The starting design is a 63-residue minibinder set against a DNA-binding protein from Desulfurococcales.

Target sequence: MSIRPQFAFQIFRGVKKFELRRWIGVPIEEGSIVVVYVSGNVRAIMGEFKVGKVISGRPEDVWREVIRHPSPGIDHDDWAYIRGANKALALEVVNAVLYPRKVTLEELRRVIPGWMPPLSYKVLREGDPVYELIIRPLRRLIGRS

Starting binder: MVTRLQLSDLVERIREAIDEGKRGTPEYQKLKDQLYQYYEEYSANPENKEAAQQAKDVIKAPR

Every structure and effect on binding here comes from computation, not experiment.

Binder helix 1 lies across the target's nonpolar Met116, Pro117 and Leu119, and its acidic side chains pair with target Arg109, Arg43 and Arg4. Helix 3 covers target Ile24 and Leu119, while the tail reaches target Phe7 and Tyr81. Each trial makes replacements in the template, the best binder so far.

## Trial 1

Arg4→Phe alters a contact with target Met116 and Leu119, and Glu16→His a salt bridge to target Arg43. The pair likely disfavors complex formation. No reliable pose emerges to explain why, and the template stays.

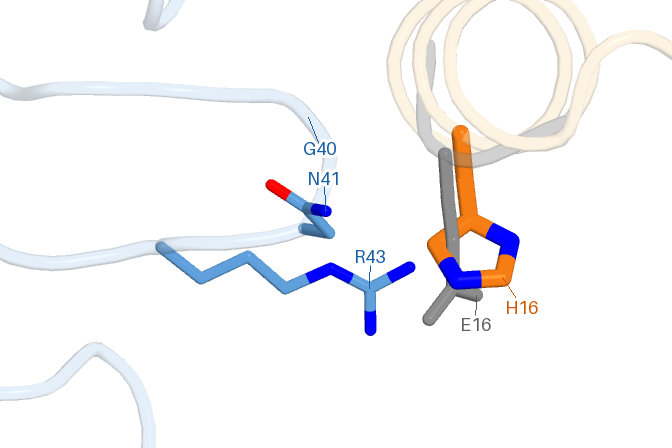
Glu16→His, with the old side chain gray, the new one orange, and target Gly40, Asn41 and Arg43 blue. In every panel, a dashed line is a polar contact in that particular model; the text follows the consensus of the predictions, so the two can differ.

## Trial 2

Leu5→Glu and Arg15→Val change residues that meet target Met116 and the Leu119 backbone, respectively; Glu40→Ser and Pro62→Gln change largely unengaged ones. The predicted interaction loses much strength against the template. The pose is uncertain, but valine cannot supply arginine's side-chain hydrogen bond, which may contribute.

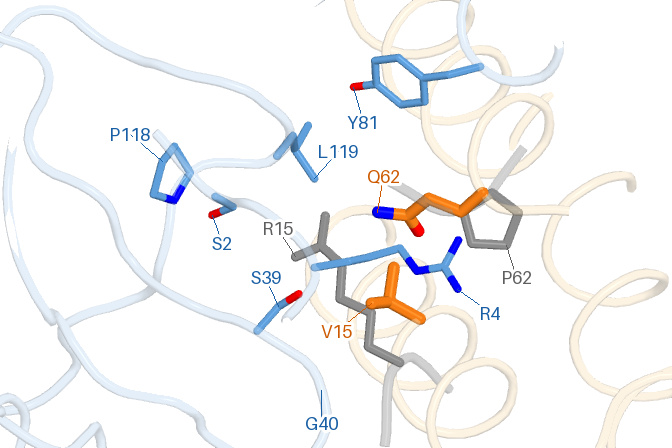
Arg15→Val and Pro62→Gln with target Arg4, Tyr81, Pro118 and Leu119.

## Trial 3

Glu12→His, Arg15→Lys, Glu16→Leu and Asp19→Tyr replace the polar partners of target Tyr37, Leu119, Arg43 and Arg4, respectively. Carrying them, the binder is expected to attach far less firmly. It has no dependable placement, plausibly because three acids leave a face that meets arginines.

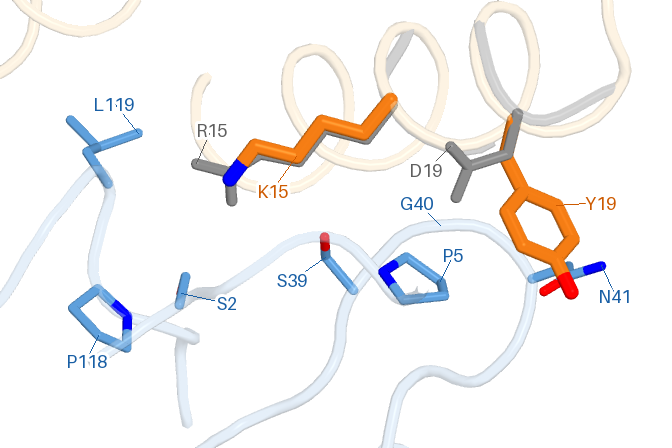
Asp19→Tyr and Arg15→Lys laid onto the template's pose, with target Pro5, Gly40 and Leu119.

## Trial 4

Arg15→Glu, Glu16→Leu, Glu50→Arg and Ala55→Leu come together. Binder Arg15 and Ala55 contact target Leu119, Glu16 pairs with target Arg43, and Glu50 grazes target Ile24. The variant's modelled hold is weaker. Lost polar bonds may matter, but the geometry is too uncertain to tell.

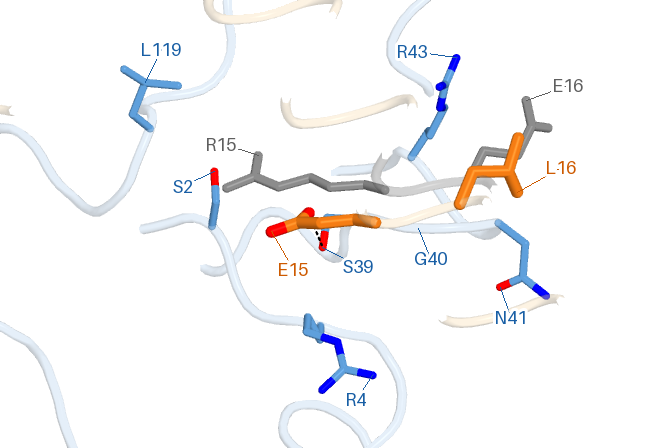
Arg15→Glu and Glu16→Leu with target Arg4, Arg43 and Leu119.

## Trial 5

Arg15→Leu replaces the hydrogen-bond donor to the target's Leu119 backbone, and Gln54→Tyr a residue resting against target Ile24 and Leu119. Introduced together, they impair predicted binding. With no trustworthy pose, the missing donor and the bulky ring are both possible causes.

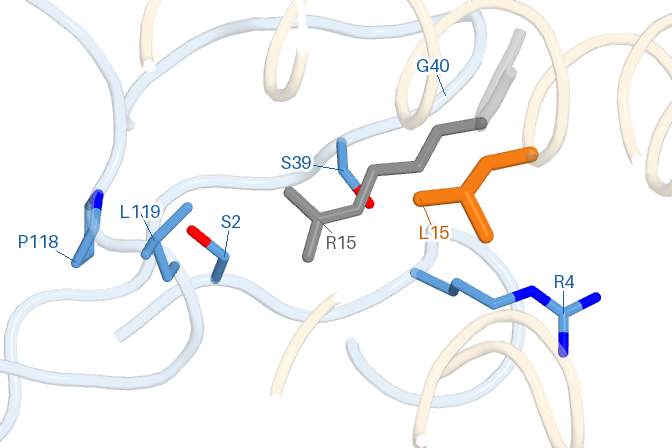
Arg15→Leu with target Ser39, Pro118 and Leu119.

## Trial 6

Leu5→Glu and Asp9→Glu alter helix 1 where it touches target Met116 and pairs with target Arg109. Computed binding is sharply down against the template. The arrangement is unresolved, though a charge probably suits methionine's greasy surface less well than leucine does.

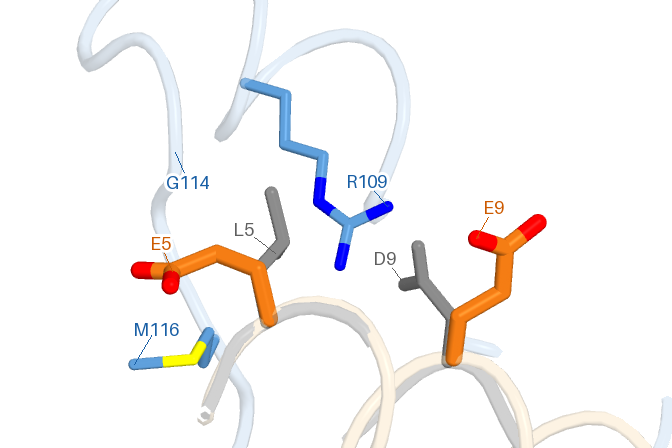
Leu5→Glu and Asp9→Glu laid onto the template's pose, with target Arg109, Gly114 and Met116.

## Trial 7

Ser8→Thr and Ala55→Met enlarge small residues lying against target Met116 and Leu119, respectively. The pair likely disfavors complex formation strongly. No clear pose results; one or both sites may lack room for a larger side chain.

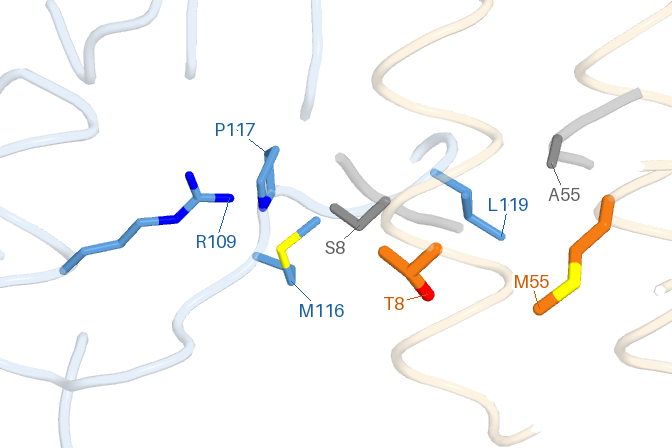
Ser8→Thr and Ala55→Met with target Met116, Pro117 and Leu119.

## Trial 8

Ser8→Glu changes a contact with target Met116, and Gln54→Tyr one with target Ile24 and Leu119. The modelled interaction falls far below the template's in strength, and its geometry is unsettled. Charge beside methionine or crowding by tyrosine could be responsible. The starting design remains the template.

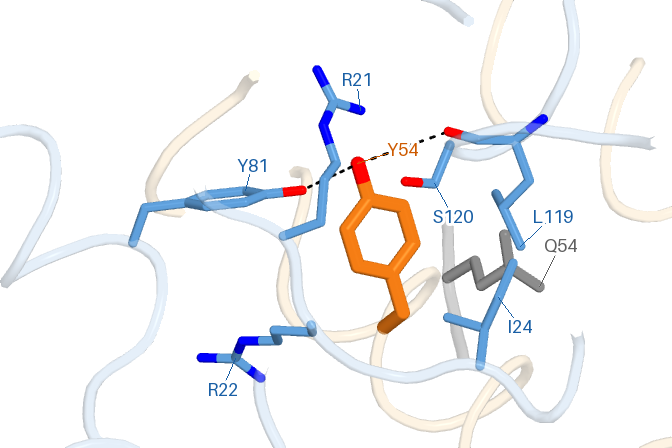
Gln54→Tyr with target Arg22, Ile24 and Leu119.

## Trial 9

Glu20→Asp shortens a helix 1 residue with no steady partner, and Gln54→Met replaces the amide against target Ile24 and Leu119. With both, the binder is predicted to attach more firmly, and it becomes the template.

Binder Asp20 hydrogen-bonds to target Asn41, which binder Glu16 now also touches, while binder Asp57 loses its salt bridge to target Arg22. Met54 keeps glutamine's contacts, and its flexible, nonpolar chain may suit those aliphatic partners better. Either replacement could account for the gain.

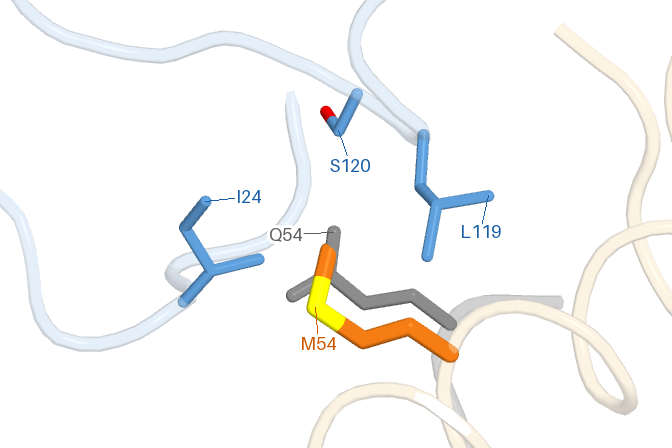
Gln54→Met with target Ile24, Leu119 and Ser120.

## Trial 10

Ala51→Ile and Lys56→Leu sit in helix 3, where the alanine grazes target Leu119 and the lysine has no lasting target contact. The predicted hold is stronger, and both enter the template. Neither gains a contact, and binder Arg4 loses touch with target Leu119, so the contacts do not explain the result.

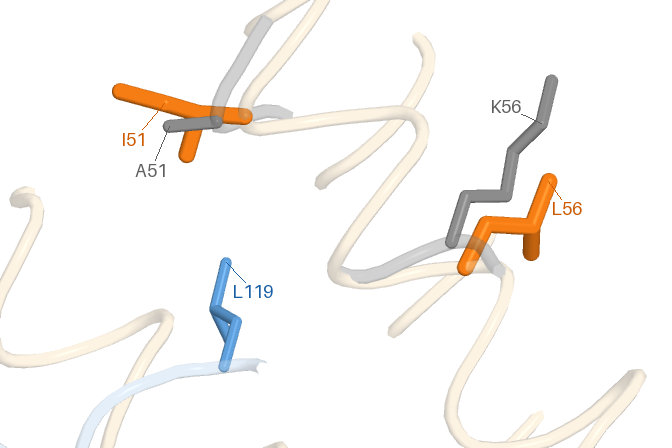
Ala51→Ile and Lys56→Leu with target Leu119.

## Trial 11

Leu5→Glu is paired with Arg63→Phe. Binder Leu5 lies against target Gly114 and Met116. The terminal Arg63 rests on target Phe7 and Tyr81, forms salt bridges with target Glu19 and Asp78, and bonds backbone to backbone with target Arg4. The replacements greatly impair computed binding, and the template stands. No pose is reliable, but lost ion pairs and a charge beside methionine are plausible costs.

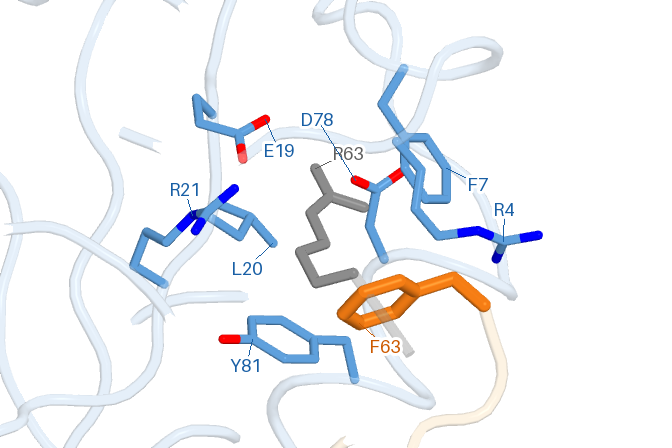
Arg63→Phe laid onto the template's pose, with target Phe7, Glu19, Asp78 and Tyr81.

## Trial 12

Glu16→Ala removes the acid that pairs with target Arg43 and touches target Gly40 and Asn41; Ala61→Arg lengthens a tail residue that skims target Arg22 and Tyr81. Predicted binding is up against the template, and both carry forward.

Binder Ala16 hardly reaches the target, and binder Glu12 loses its hydrogen bond to target Tyr37. Arg61, however, settles against target Arg22 and Tyr81. That packing may outweigh both the losses and the repulsion between arginines.

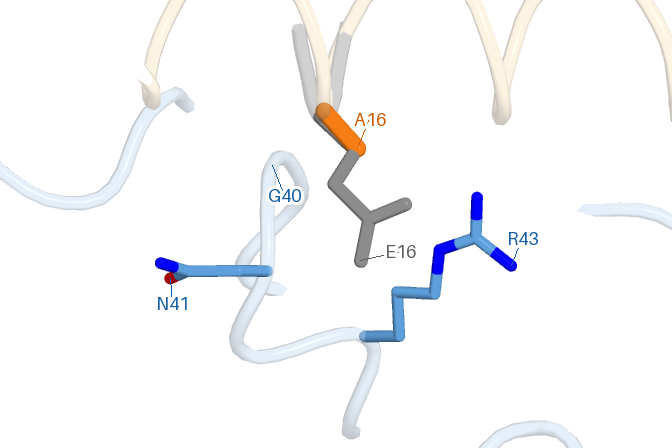
Glu16→Ala with target Gly40, Asn41 and Arg43.

## Trial 13

The replacements are Arg4→Glu, Ala16→Glu, Asp19→Glu and Lys49→Arg. Binder Arg4 touches target Met116, Ala16 skims target Arg43, Asp19 pairs with target Arg4, and Lys49 has no steady partner. The set likely favors complex formation and joins the template.

Binder Glu16 regains its salt bridge, and Glu12 its bond to target Tyr37. The longer Glu19 keeps its ion pair and adds contacts with target Pro5 and Asn41. Glu4 still meets target Met116, and Arg49 stays unengaged. A more acidic helix 1 probably complements this arginine-rich surface, though no replacement is isolated.

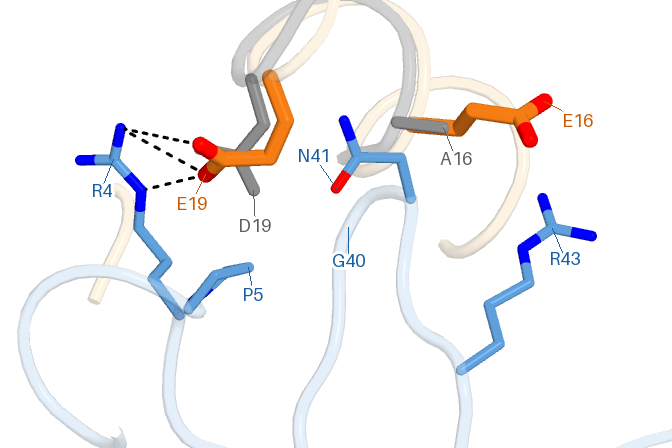
Asp19→Glu and Ala16→Glu with target Arg4, Pro5, Asn41 and Arg43.

## Trial 14

Leu5→Thr and Glu19→Val change partners of target Met116 and Arg4, respectively, while Arg61→Tyr and Arg63→Tyr change both tail residues on target Tyr81. This binder is expected to attach much less firmly and is set aside. Its placement is doubtful; removing salt bridges from both helix and tail is a likely burden.

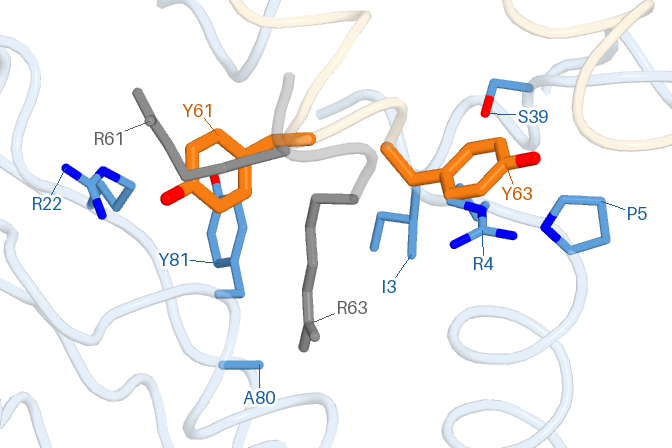
Arg63→Tyr and Arg61→Tyr laid onto the template's pose, with target Arg4, Arg22 and Tyr81.

## Trial 15

Leu5→Thr shrinks the residue on target Gly114 and Met116. Glu12→Ser shortens one that hydrogen-bonds to target Tyr37 and Arg43 and touches target Pro117. The modelled hold is far weaker, so the template stays.

Binder Thr5 makes no steady contact, and Glu16 leaves target Gly40. Ser12 touches target Met116 and bonds to the Pro117 backbone instead. Both new side chains seem too short to preserve the earlier contacts.

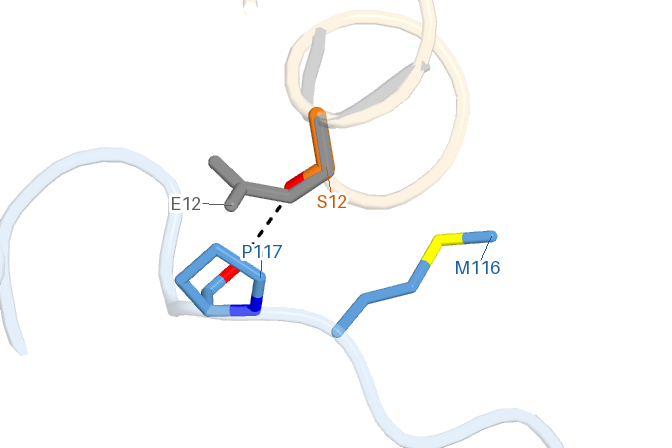
Glu12→Ser, with the template laid onto the new pose, beside target Met116 and Pro117.

## Trial 16

Asp9→Asn and Val11→Leu change partners of target Arg109 and Leu119, respectively, and Arg61→Lys and Arg63→Lys change the arginines on target Tyr81. Together they severely impair predicted binding and are not kept. There is no dependable pose, but asparagine lacks the charge for a salt bridge and lysine lacks arginine's flat packing surface; either may matter.

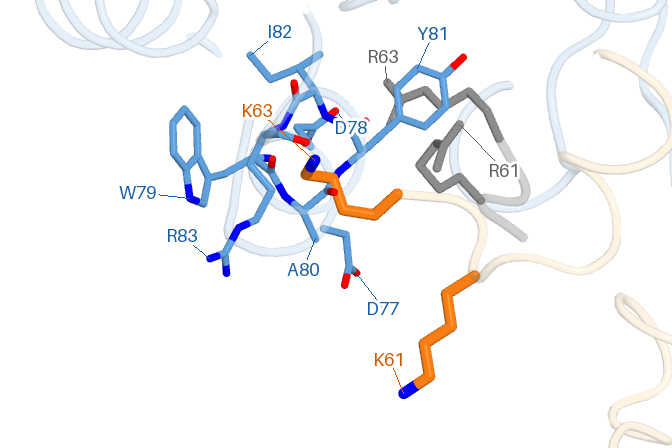
Arg63→Lys and Arg61→Lys laid onto the template's pose, with target Asp77, Asp78 and Tyr81.

## Trial 17

Glu4→Arg reverts a residue on target Met116, and Arg15→Asn shortens the donor to the target backbone at Pro118 and Leu119. Computed binding is far down against the template.

Binder Arg4 regains target Leu119. Asn15 touches target Ser39 and bonds to target Arg4, which also meets binder Ile18 and Val58 but loses its salt bridge to binder Glu19 and sits near the like-charged binder Arg23. These new contacts apparently do not repay the lost ones.

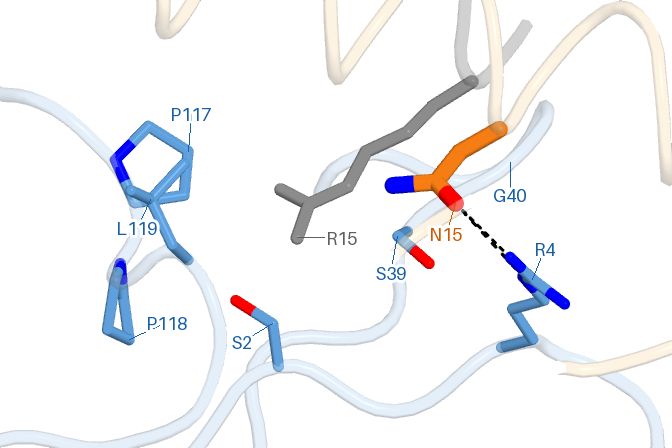
Arg15→Asn with target Arg4, Ser39, Pro118 and Leu119.

## The resulting design

The trial 13 template is the best overall, with predicted binding far above that of the start. It carries Arg4→Glu, Asp19→Glu, Glu20→Asp, Lys49→Arg, Ala51→Ile, Gln54→Met, Lys56→Leu and Ala61→Arg.

Final binder: MVTELQLSDLVERIREAIEDGKRGTPEYQKLKDQLYQYYEEYSANPENREIAQMALDVIKRPR

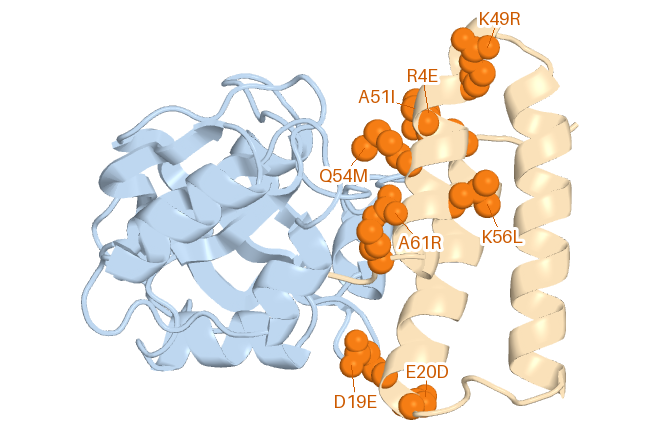
The final complex, with the target pale blue, the binder pale orange, and side chains that differ from the start as orange spheres.

Because replacements always come in groups, preferences at single positions are inferences. The predictions favor an acidic helix 1: binder Asp9, Glu16 and Glu19 face target Arg109, Arg43 and Arg4, while binder Glu12 and Asp20 hydrogen-bond to target Tyr37 and Asn41. Glu16 appears negotiable, since one improved variant lacks it. Over target Met116, Leu119 and Ile24, they favor nonpolar binder Leu5, Val11 and Met54 alongside small Ser8 and Ala55. They also favor binder arginines at 15, reaching the target backbone, and at 61 and 63 against target Tyr81, with Arg63 bridging to target Glu19 and Asp78.

The predictions argue against polar residues at binder position 5, extra bulk at 8 or 55, tyrosine at 54, and any of the tried substitutes for Asp9, Glu12, Arg15 or Arg63, even those that keep the charge.